# Side-chain changes in a nanobody modelled against phosphoribosylpyrophosphate synthetase

The binder covers a surface of Psychroflexus phosphoribosylpyrophosphate synthetase built around a β-strand that carries both acidic and hydrophobic side chains. Neighbouring helices and loops border the strand with lysines and further hydrophobic residues. All structures and binding effects described here are computed, and none has been measured.

Target sequence, possibly a single domain of the enzyme: MDTQTLSQKIEELKQKGYLVNYSVKDNRIVNQDEKIELKIDDLIIDDFFRFEGMSNPSDTSILYAINTENGKKGTLVEGYGVNSSISKALAEKIK

Starting nanobody: EVQLVESGGGVVQPGGSLRLSCVASRITSDDKSMAWYRQTPGNQRDWLATILSEGDTNYADSVKGRFTVSRDNAKNTVYLQMNSLRPEDTALYYCRDTLDDYWGQGTLVTVSS

The two are predicted to dock like this:
Amino acid sequence: MDTQTLSQKIEELKQKGYLVNYSVKDNRIVNQDEKIELKIDDLIIDDFFRFEGMSNPSDTSILYAINTENGKKGTLVEGYGVNSSISKALAEKIK
Amino acid sequence: EVQLVESGGGVVQPGGSLRLSCVASRITSDDKSMAWYRQTPGNQRDWLATILSEGDTNYADSVKGRFTVSRDNAKNTVYLQMNSLRPEDTALYYCRDTLDDYWGQGTLVTVSS
């Protein structure tokens, strides 16, 4: 188990070439650098890392190391929970 | 430096099975995310399956249900069990250390029609 912070792990992944900033916007995955929407089925999840909130464990964040078929490696940070359709779909993809 | 060596490729008839192995030549203490890719001539390497550092798995739709990735960390080895093989599965198969981007030299699988 890695004891790094979220920010430290993001920087580590950037040094390994995970440079694209992926985000969830309006219940879709977006490549923020190119303003392009992506389907979850087109993502390759290279790994993920959990980071718990200090005050409330339910404030967990998940950092995904994302790849695609065209090699656009990047990061996606998501709040851990079952109430978002994107969060559920990502969890189902790696189970 | 990490060196990855694939093995287990060969010639098999359609419907057959093979198990590929990927051995790290240098011992590491960490569970690493490891992936399998394949390549046909003139094409890019296609992602097939990944086993994540915590043991979860992720498969391309084209192989889901037929291929299974697994690992034995005591042996620094990742496996790809390939079942119900088809002629279109003929390719050079590579393993990859996904986050550090190291690749093996590949092992050839031929599914004869």
């Amino acid at each position: 188990m890695d004891t790094q912070t979220l920010s430290q792990k993001i920087e580590e992944l950037k040094q390994k070439g995970y440079l694209v900033n992926y985000s969830v916007k309006d219940n879709r995955i977006v490549n923020q650098d190119e303003k392009i929407e992506l389907k979850i089925d087109d993502l390759i999840i290279d790994d993920f890392f959990r980071f718990e909130g200090m005050s409330n464990p339910s404030d967990t964040s998940i950092l995904y190391a994302i790849n695609t078929e065209n090699g656009k490696k990047g990061t996606l940070v998501e709040g851990y929970g079952v109430n978002s359709s994107i969060s559920k779909a990502l969890a189902e993809k790696i189970k | 430096e990490v060196q990855l060596v694939e093995s287990g490729g060969g010639v098999v008839q359609p419907g057959g099975s093979l198990r590929l192995s990927c051995v790290a030549s240098r011992i590491t203490s960490d569970d690493k995310s490891m992936a399998w890719y394949r390549q046909t001539p003139g094409n890019q390497r296609d992602w097939l399956a990944t086993i994540l550092s915590e043991g979860d798995t992720n498969y391309a739709d084209s192989v889901k249900g037929r291929f299974t990735v697994s690992r034995d960390n005591a042996k620094n080895t990742v496996y790809l069990q390939m079942n119900s093989l088809r002629p279109e599965d003929t390719a050079l198969y590579y393993c990859r250390d996904t986050l550090d981007d190291y690749w093996g030299q590949g092992t050839l699988v031929t599914v004869s029609s």

Residues are numbered sequentially along each chain, without an antibody numbering scheme. Each mutation is made in the binder and compared with the baseline, the best design up to that point.

## Trial 1. K32L

K32L, in CDR1, gives a large predicted loss. The lysine makes no steady contact with the target, yet the leucine variant has no reliable binding pose. The contacts do not explain this, and the mutation is dropped.

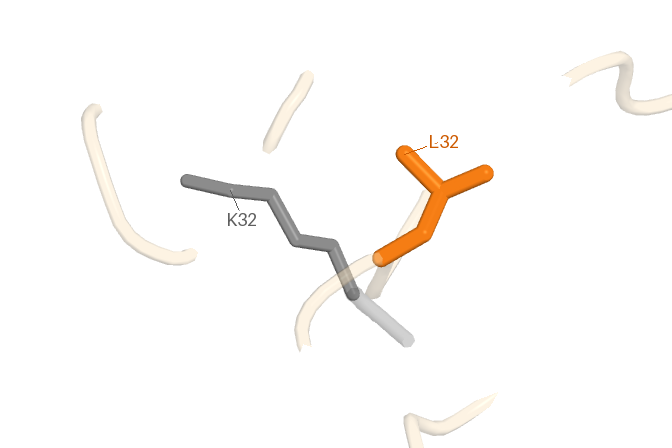
K32L overlaid on the baseline pose, with the old side chain gray and the new one orange; target residues, blue in these close-ups, are too distant to be drawn here. Throughout, dashed lines are the polar contacts of just the one model drawn; the discussion ignores those that don't recur across predictions.

## Trial 2. R96F

Computed binding goes down sharply with R96F in CDR3. The arginine lies near the target's K73, so removing its positive charge might seem helpful. With phenylalanine, however, the complex cannot be modelled with confidence, suggesting that the arginine offers something that outweighs the repulsion.

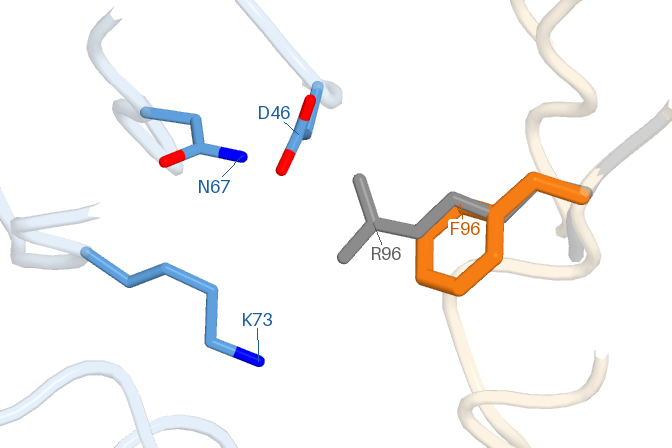
R96F overlaid on the baseline pose, near target D46, N67 and K73.

## Trial 3. L99A

The CDR3 variant L99A is a much poorer predicted binder. Leucine rests against target Y18 and D47, whereas alanine leaves the binder's placement uncertain. A lone methyl group is probably too small to fill this space.

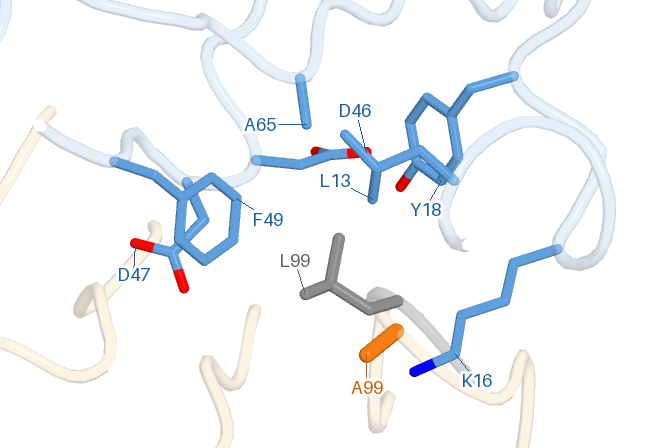
L99A overlaid on the baseline pose, with target residues including Y18 and D47.

## Trial 4. R96Y

R96Y underperforms badly in silico. Like phenylalanine, tyrosine removes the positive charge beside target K73 and yields no dependable pose. Its hydroxyl brings no rescue, so a rigid, neutral ring appears to be a poor substitute for the flexible, charged arginine.

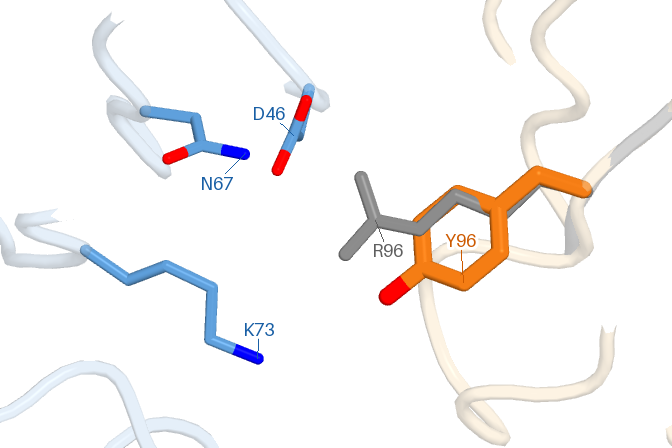
R96Y overlaid on the baseline pose, near target D46, N67 and K73.

## Trial 5. D100Y

D100Y, also in CDR3, is predicted to impair binding severely. The aspartate forms a salt bridge with K16 on a target helix, which tyrosine cannot reproduce. The variant has no well-defined binding mode, consistent with this charge pair helping to anchor the loop.

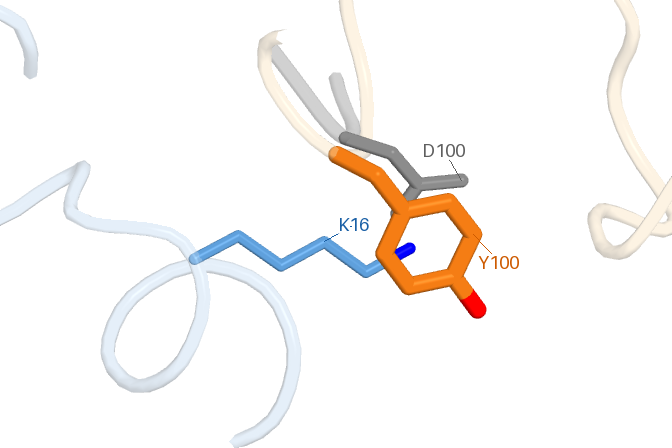
D100Y overlaid on the baseline pose, beside target K16.

## Trial 6. L52K

A large predicted loss follows L52K in CDR2. Leucine lies against target D46, F48 and I94, while the lysine variant cannot be placed reliably. Despite the nearby aspartate, a charged group is probably costly to bury beside the two hydrophobic residues.

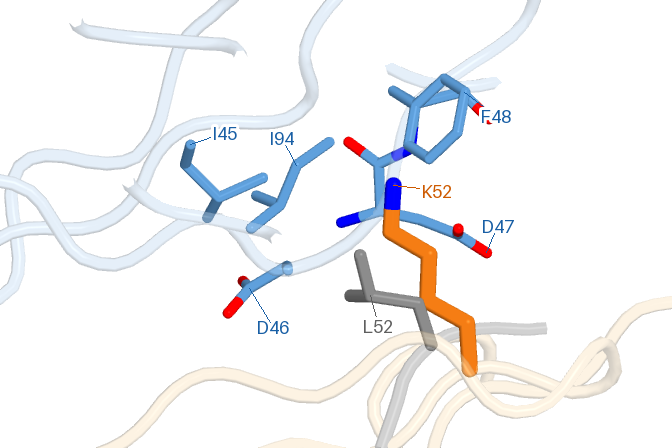
L52K overlaid on the baseline pose, with target I45, D46, D47, F48 and I94.

## Trial 7. L99Q

With L99Q, computed binding falls steeply. Glutamine restores the bulk that alanine lacks, but no credible pose replaces the one in which leucine meets target Y18 and D47. The position seems to need hydrophobic character as well as size.

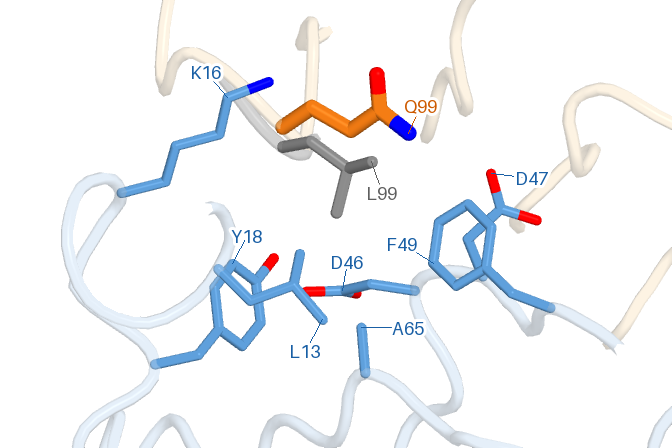
L99Q overlaid on the baseline pose, with target residues including L13, Y18 and D47.

## Trial 8. N58D

N58D makes a far poorer predicted binder. This CDR2 asparagine hydrogen-bonds to the backbone of target I45, and the aspartate variant has no trustworthy pose. Aspartate keeps the shape but cannot donate a hydrogen bond, and it may bring an unfavorable charge against the strand.

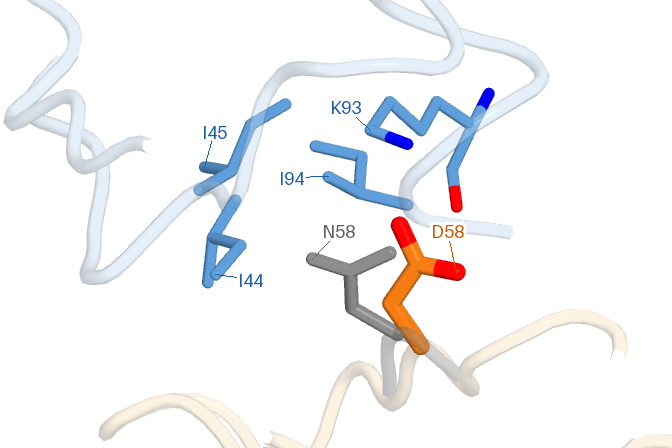
N58D overlaid on the baseline pose, with target I44, I45, K93 and I94.

## Trial 9. T50W

The CDR2 mutation T50W strongly underperforms in silico. Threonine only grazes target I44, I45 and D46, and with tryptophan the docking becomes uncertain. The gap is probably too narrow for an indole ring. The starting design remains the baseline.

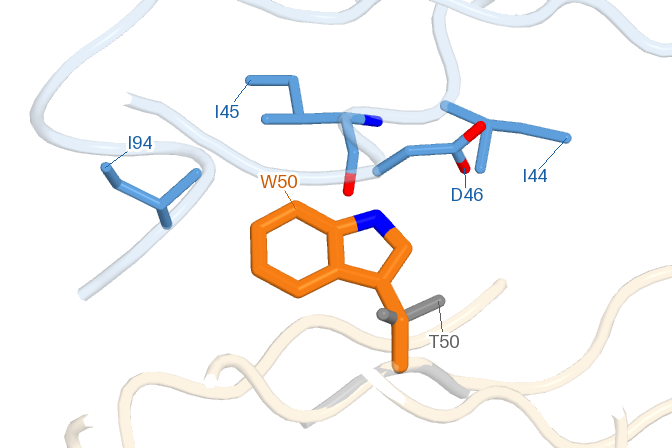
T50W overlaid on the baseline pose, with target I44, I45, D46 and I94.

## Trial 10. T98N

T98N, in CDR3, gives a large predicted gain. Threonine simply rests against target D46. Asparagine keeps that contact and adds a hydrogen bond to the D46 backbone, while its own backbone bonds to target Y18.

Two salt bridges also appear, from binder E54 to target R50 and from binder R96 to target D46. Together the new polar contacts plausibly outweigh the loss of a backbone hydrogen bond between binder T57 and target I94. The T98N design becomes the baseline.

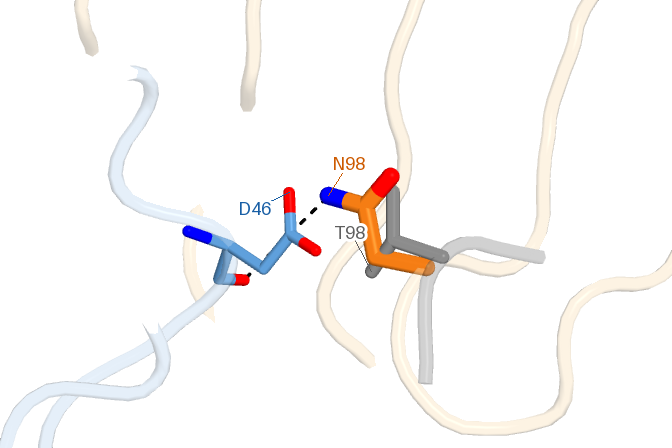
T98N beside target D46.

## Trial 11. N58F

Computed binding drops heavily with N58F. In the current baseline the asparagine lies against target K93, but phenylalanine meets target V30, K35 and I36 in a shifted pose. Binder L52 loses target I94, and binder S53 loses both hydrogen bonds to target D47. The ring's new contacts appear to be a poor exchange for these, and N58 stays.

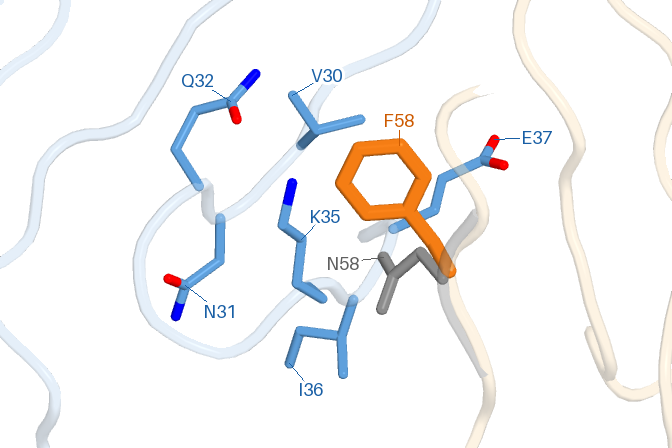
N58F with the earlier binder overlaid on the variant's pose, near target residues including V30, K35 and I36.

## Trial 12. L99E

L99E is predicted to impair binding greatly. Leucine now touches target L13 as well as Y18 and D47, while the glutamate variant has no reliable pose. A carboxylate between hydrophobic residues and an aspartate is likely unfavorable, in keeping with the apparent need for a sizeable nonpolar side chain.

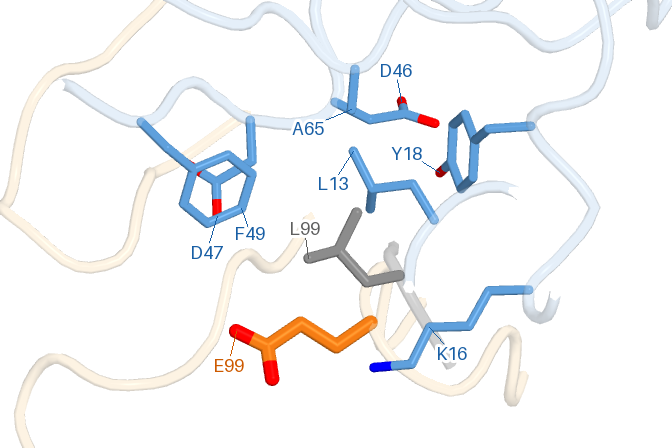
L99E overlaid on the baseline pose, with target residues including L13, Y18 and D47.

## Trial 13. D56N

The CDR2 variant D56N is a better predicted binder. Aspartate only lies against target I94, whereas asparagine touches F48, I94 and K95 and hydrogen-bonds to the I94 backbone. A neutral amide that can donate a hydrogen bond probably suits this partly hydrophobic spot better than a carboxylate.

Elsewhere, binder L52 trades target D47 for I45, and binder N98 loses its bond to the target D46 backbone. D56N joins T98N in the baseline.

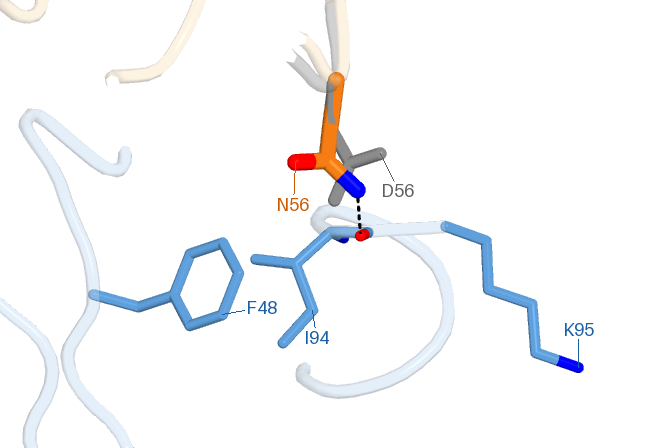
D56N with target F48, I94 and K95.

## Trial 14. N58Q

N58Q leaves computed binding essentially unchanged. Asparagine by now only brushes target K93, while the longer glutamine reaches the target I45 backbone with a hydrogen bond. Binder L52 loses its contact with I45, which may cancel the benefit. The baseline keeps N58.

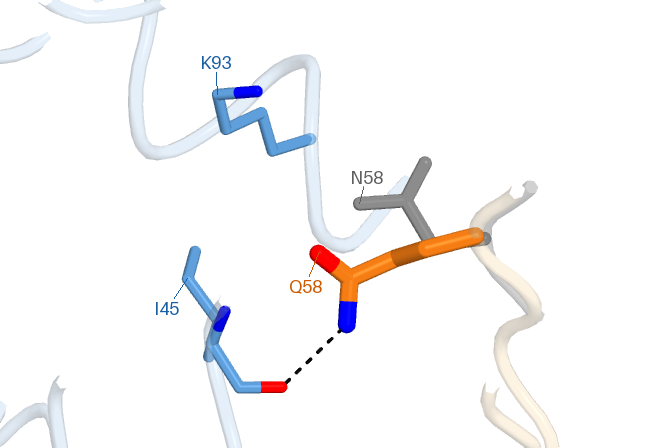
N58Q with target I45 and K93.

## Trial 15. L52W

L52W gives a predicted loss. Leucine contacts target I45, F48 and I94; tryptophan keeps the last two and adds D47 and K93, but gives up I45. Binder N58 gains a hydrogen bond to the target K93 backbone, and binder N56 no longer rests against target I94. The indole may be too bulky to seat well against the strand, and it is not kept.

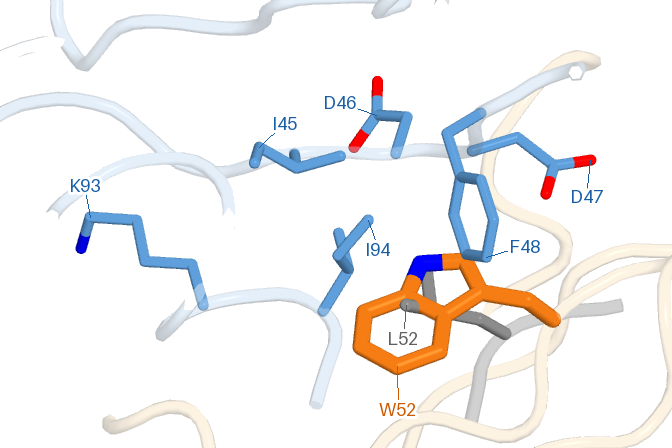
L52W with target I45, D46, D47, F48, K93 and I94.

## Trial 16. S53K

S53K, in CDR2, underperforms in silico. Serine holds target D47 with hydrogen bonds from both its backbone and its side chain. Lysine loses both, forms no salt bridge in their place, and only skims target F49. Binder N98 regains its bond to the target D46 backbone, while binder L52 loses target I45. Close hydrogen bonding seems to matter more here than opposite charge, and S53 stays.

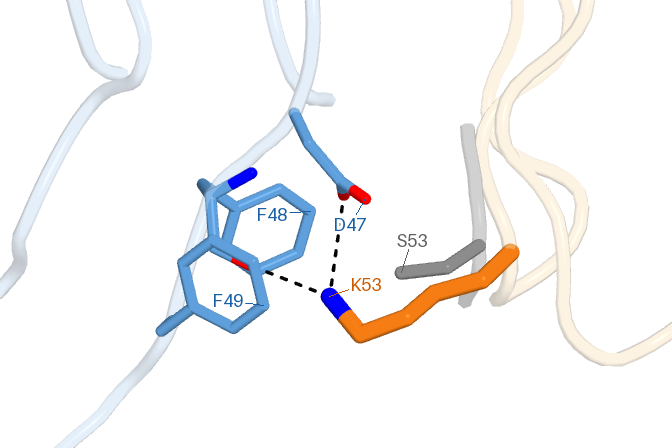
S53K with target D47, F48 and F49.

## Trial 17. L52F

Computed binding goes up with L52F. Phenylalanine retains leucine's contacts with target I45, F48 and I94 and adds D46 and D47. Binder N98 recovers its bond to the target D46 backbone, although binder N56 stops packing against target I94. Unlike tryptophan, the smaller ring extends its coverage without giving up I45, which suggests a closer fit. L52F is carried forward.

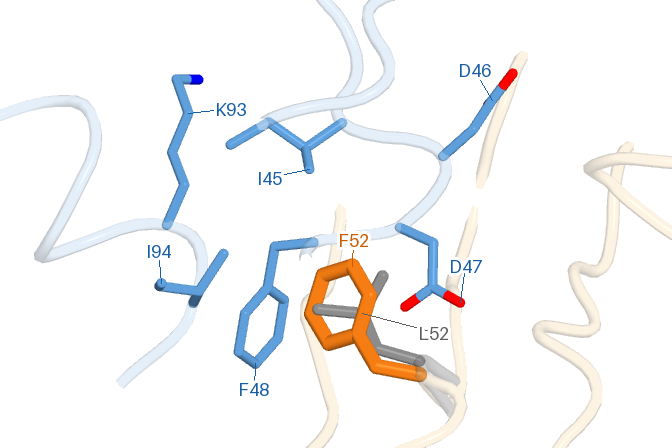
L52F with target I45, D46, D47, F48, K93 and I94.

## The resulting design

The best design overall combines L52F, D56N and T98N. It is a far better predicted binder than the starting nanobody, and its interface is modelled with confidence.

Final sequence: EVQLVESGGGVVQPGGSLRLSCVASRITSDDKSMAWYRQTPGNQRDWLATIFSEGNTNYADSVKGRFTVSRDNAKNTVYLQMNSLRPEDTALYYCRDNLDDYWGQGTLVTVSS

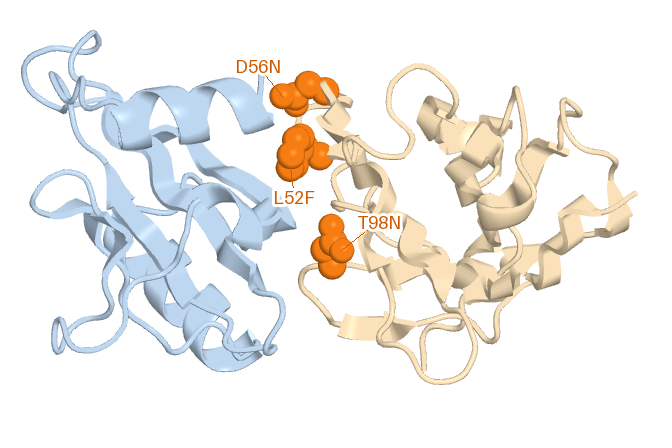
The final complex, with the target pale blue, the binder pale orange and the side chains that differ from the start as orange spheres.

## What the predictions favor

The interface centers on the target strand from I44 to R50, with a hydrophobic binder residue at each of two sites. Position 52 covers target I45, F48 and I94, where the predictions favor phenylalanine over leucine and disfavor tryptophan and lysine. Position 99 meets target L13, Y18, D47 and F49, and favors leucine over small, polar or acidic replacements.

Compact polar side chains secure the surroundings. Binder S53 bonds to target D47, N98 to the D46 backbone and N56 to the I94 backbone. Position 58 accepts either asparagine or glutamine. Salt bridges join binder D100 to target K16, E54 to R50 and R96 to D46. Binder S33 and W47 also contact the strand but are not varied here.

The predictions argue against tryptophan at 50, lysine at 53, aspartate or phenylalanine at 58, and the aromatic replacements tried for R96 and D100. They also favor keeping K32 over leucine, even though it has no steady target contact.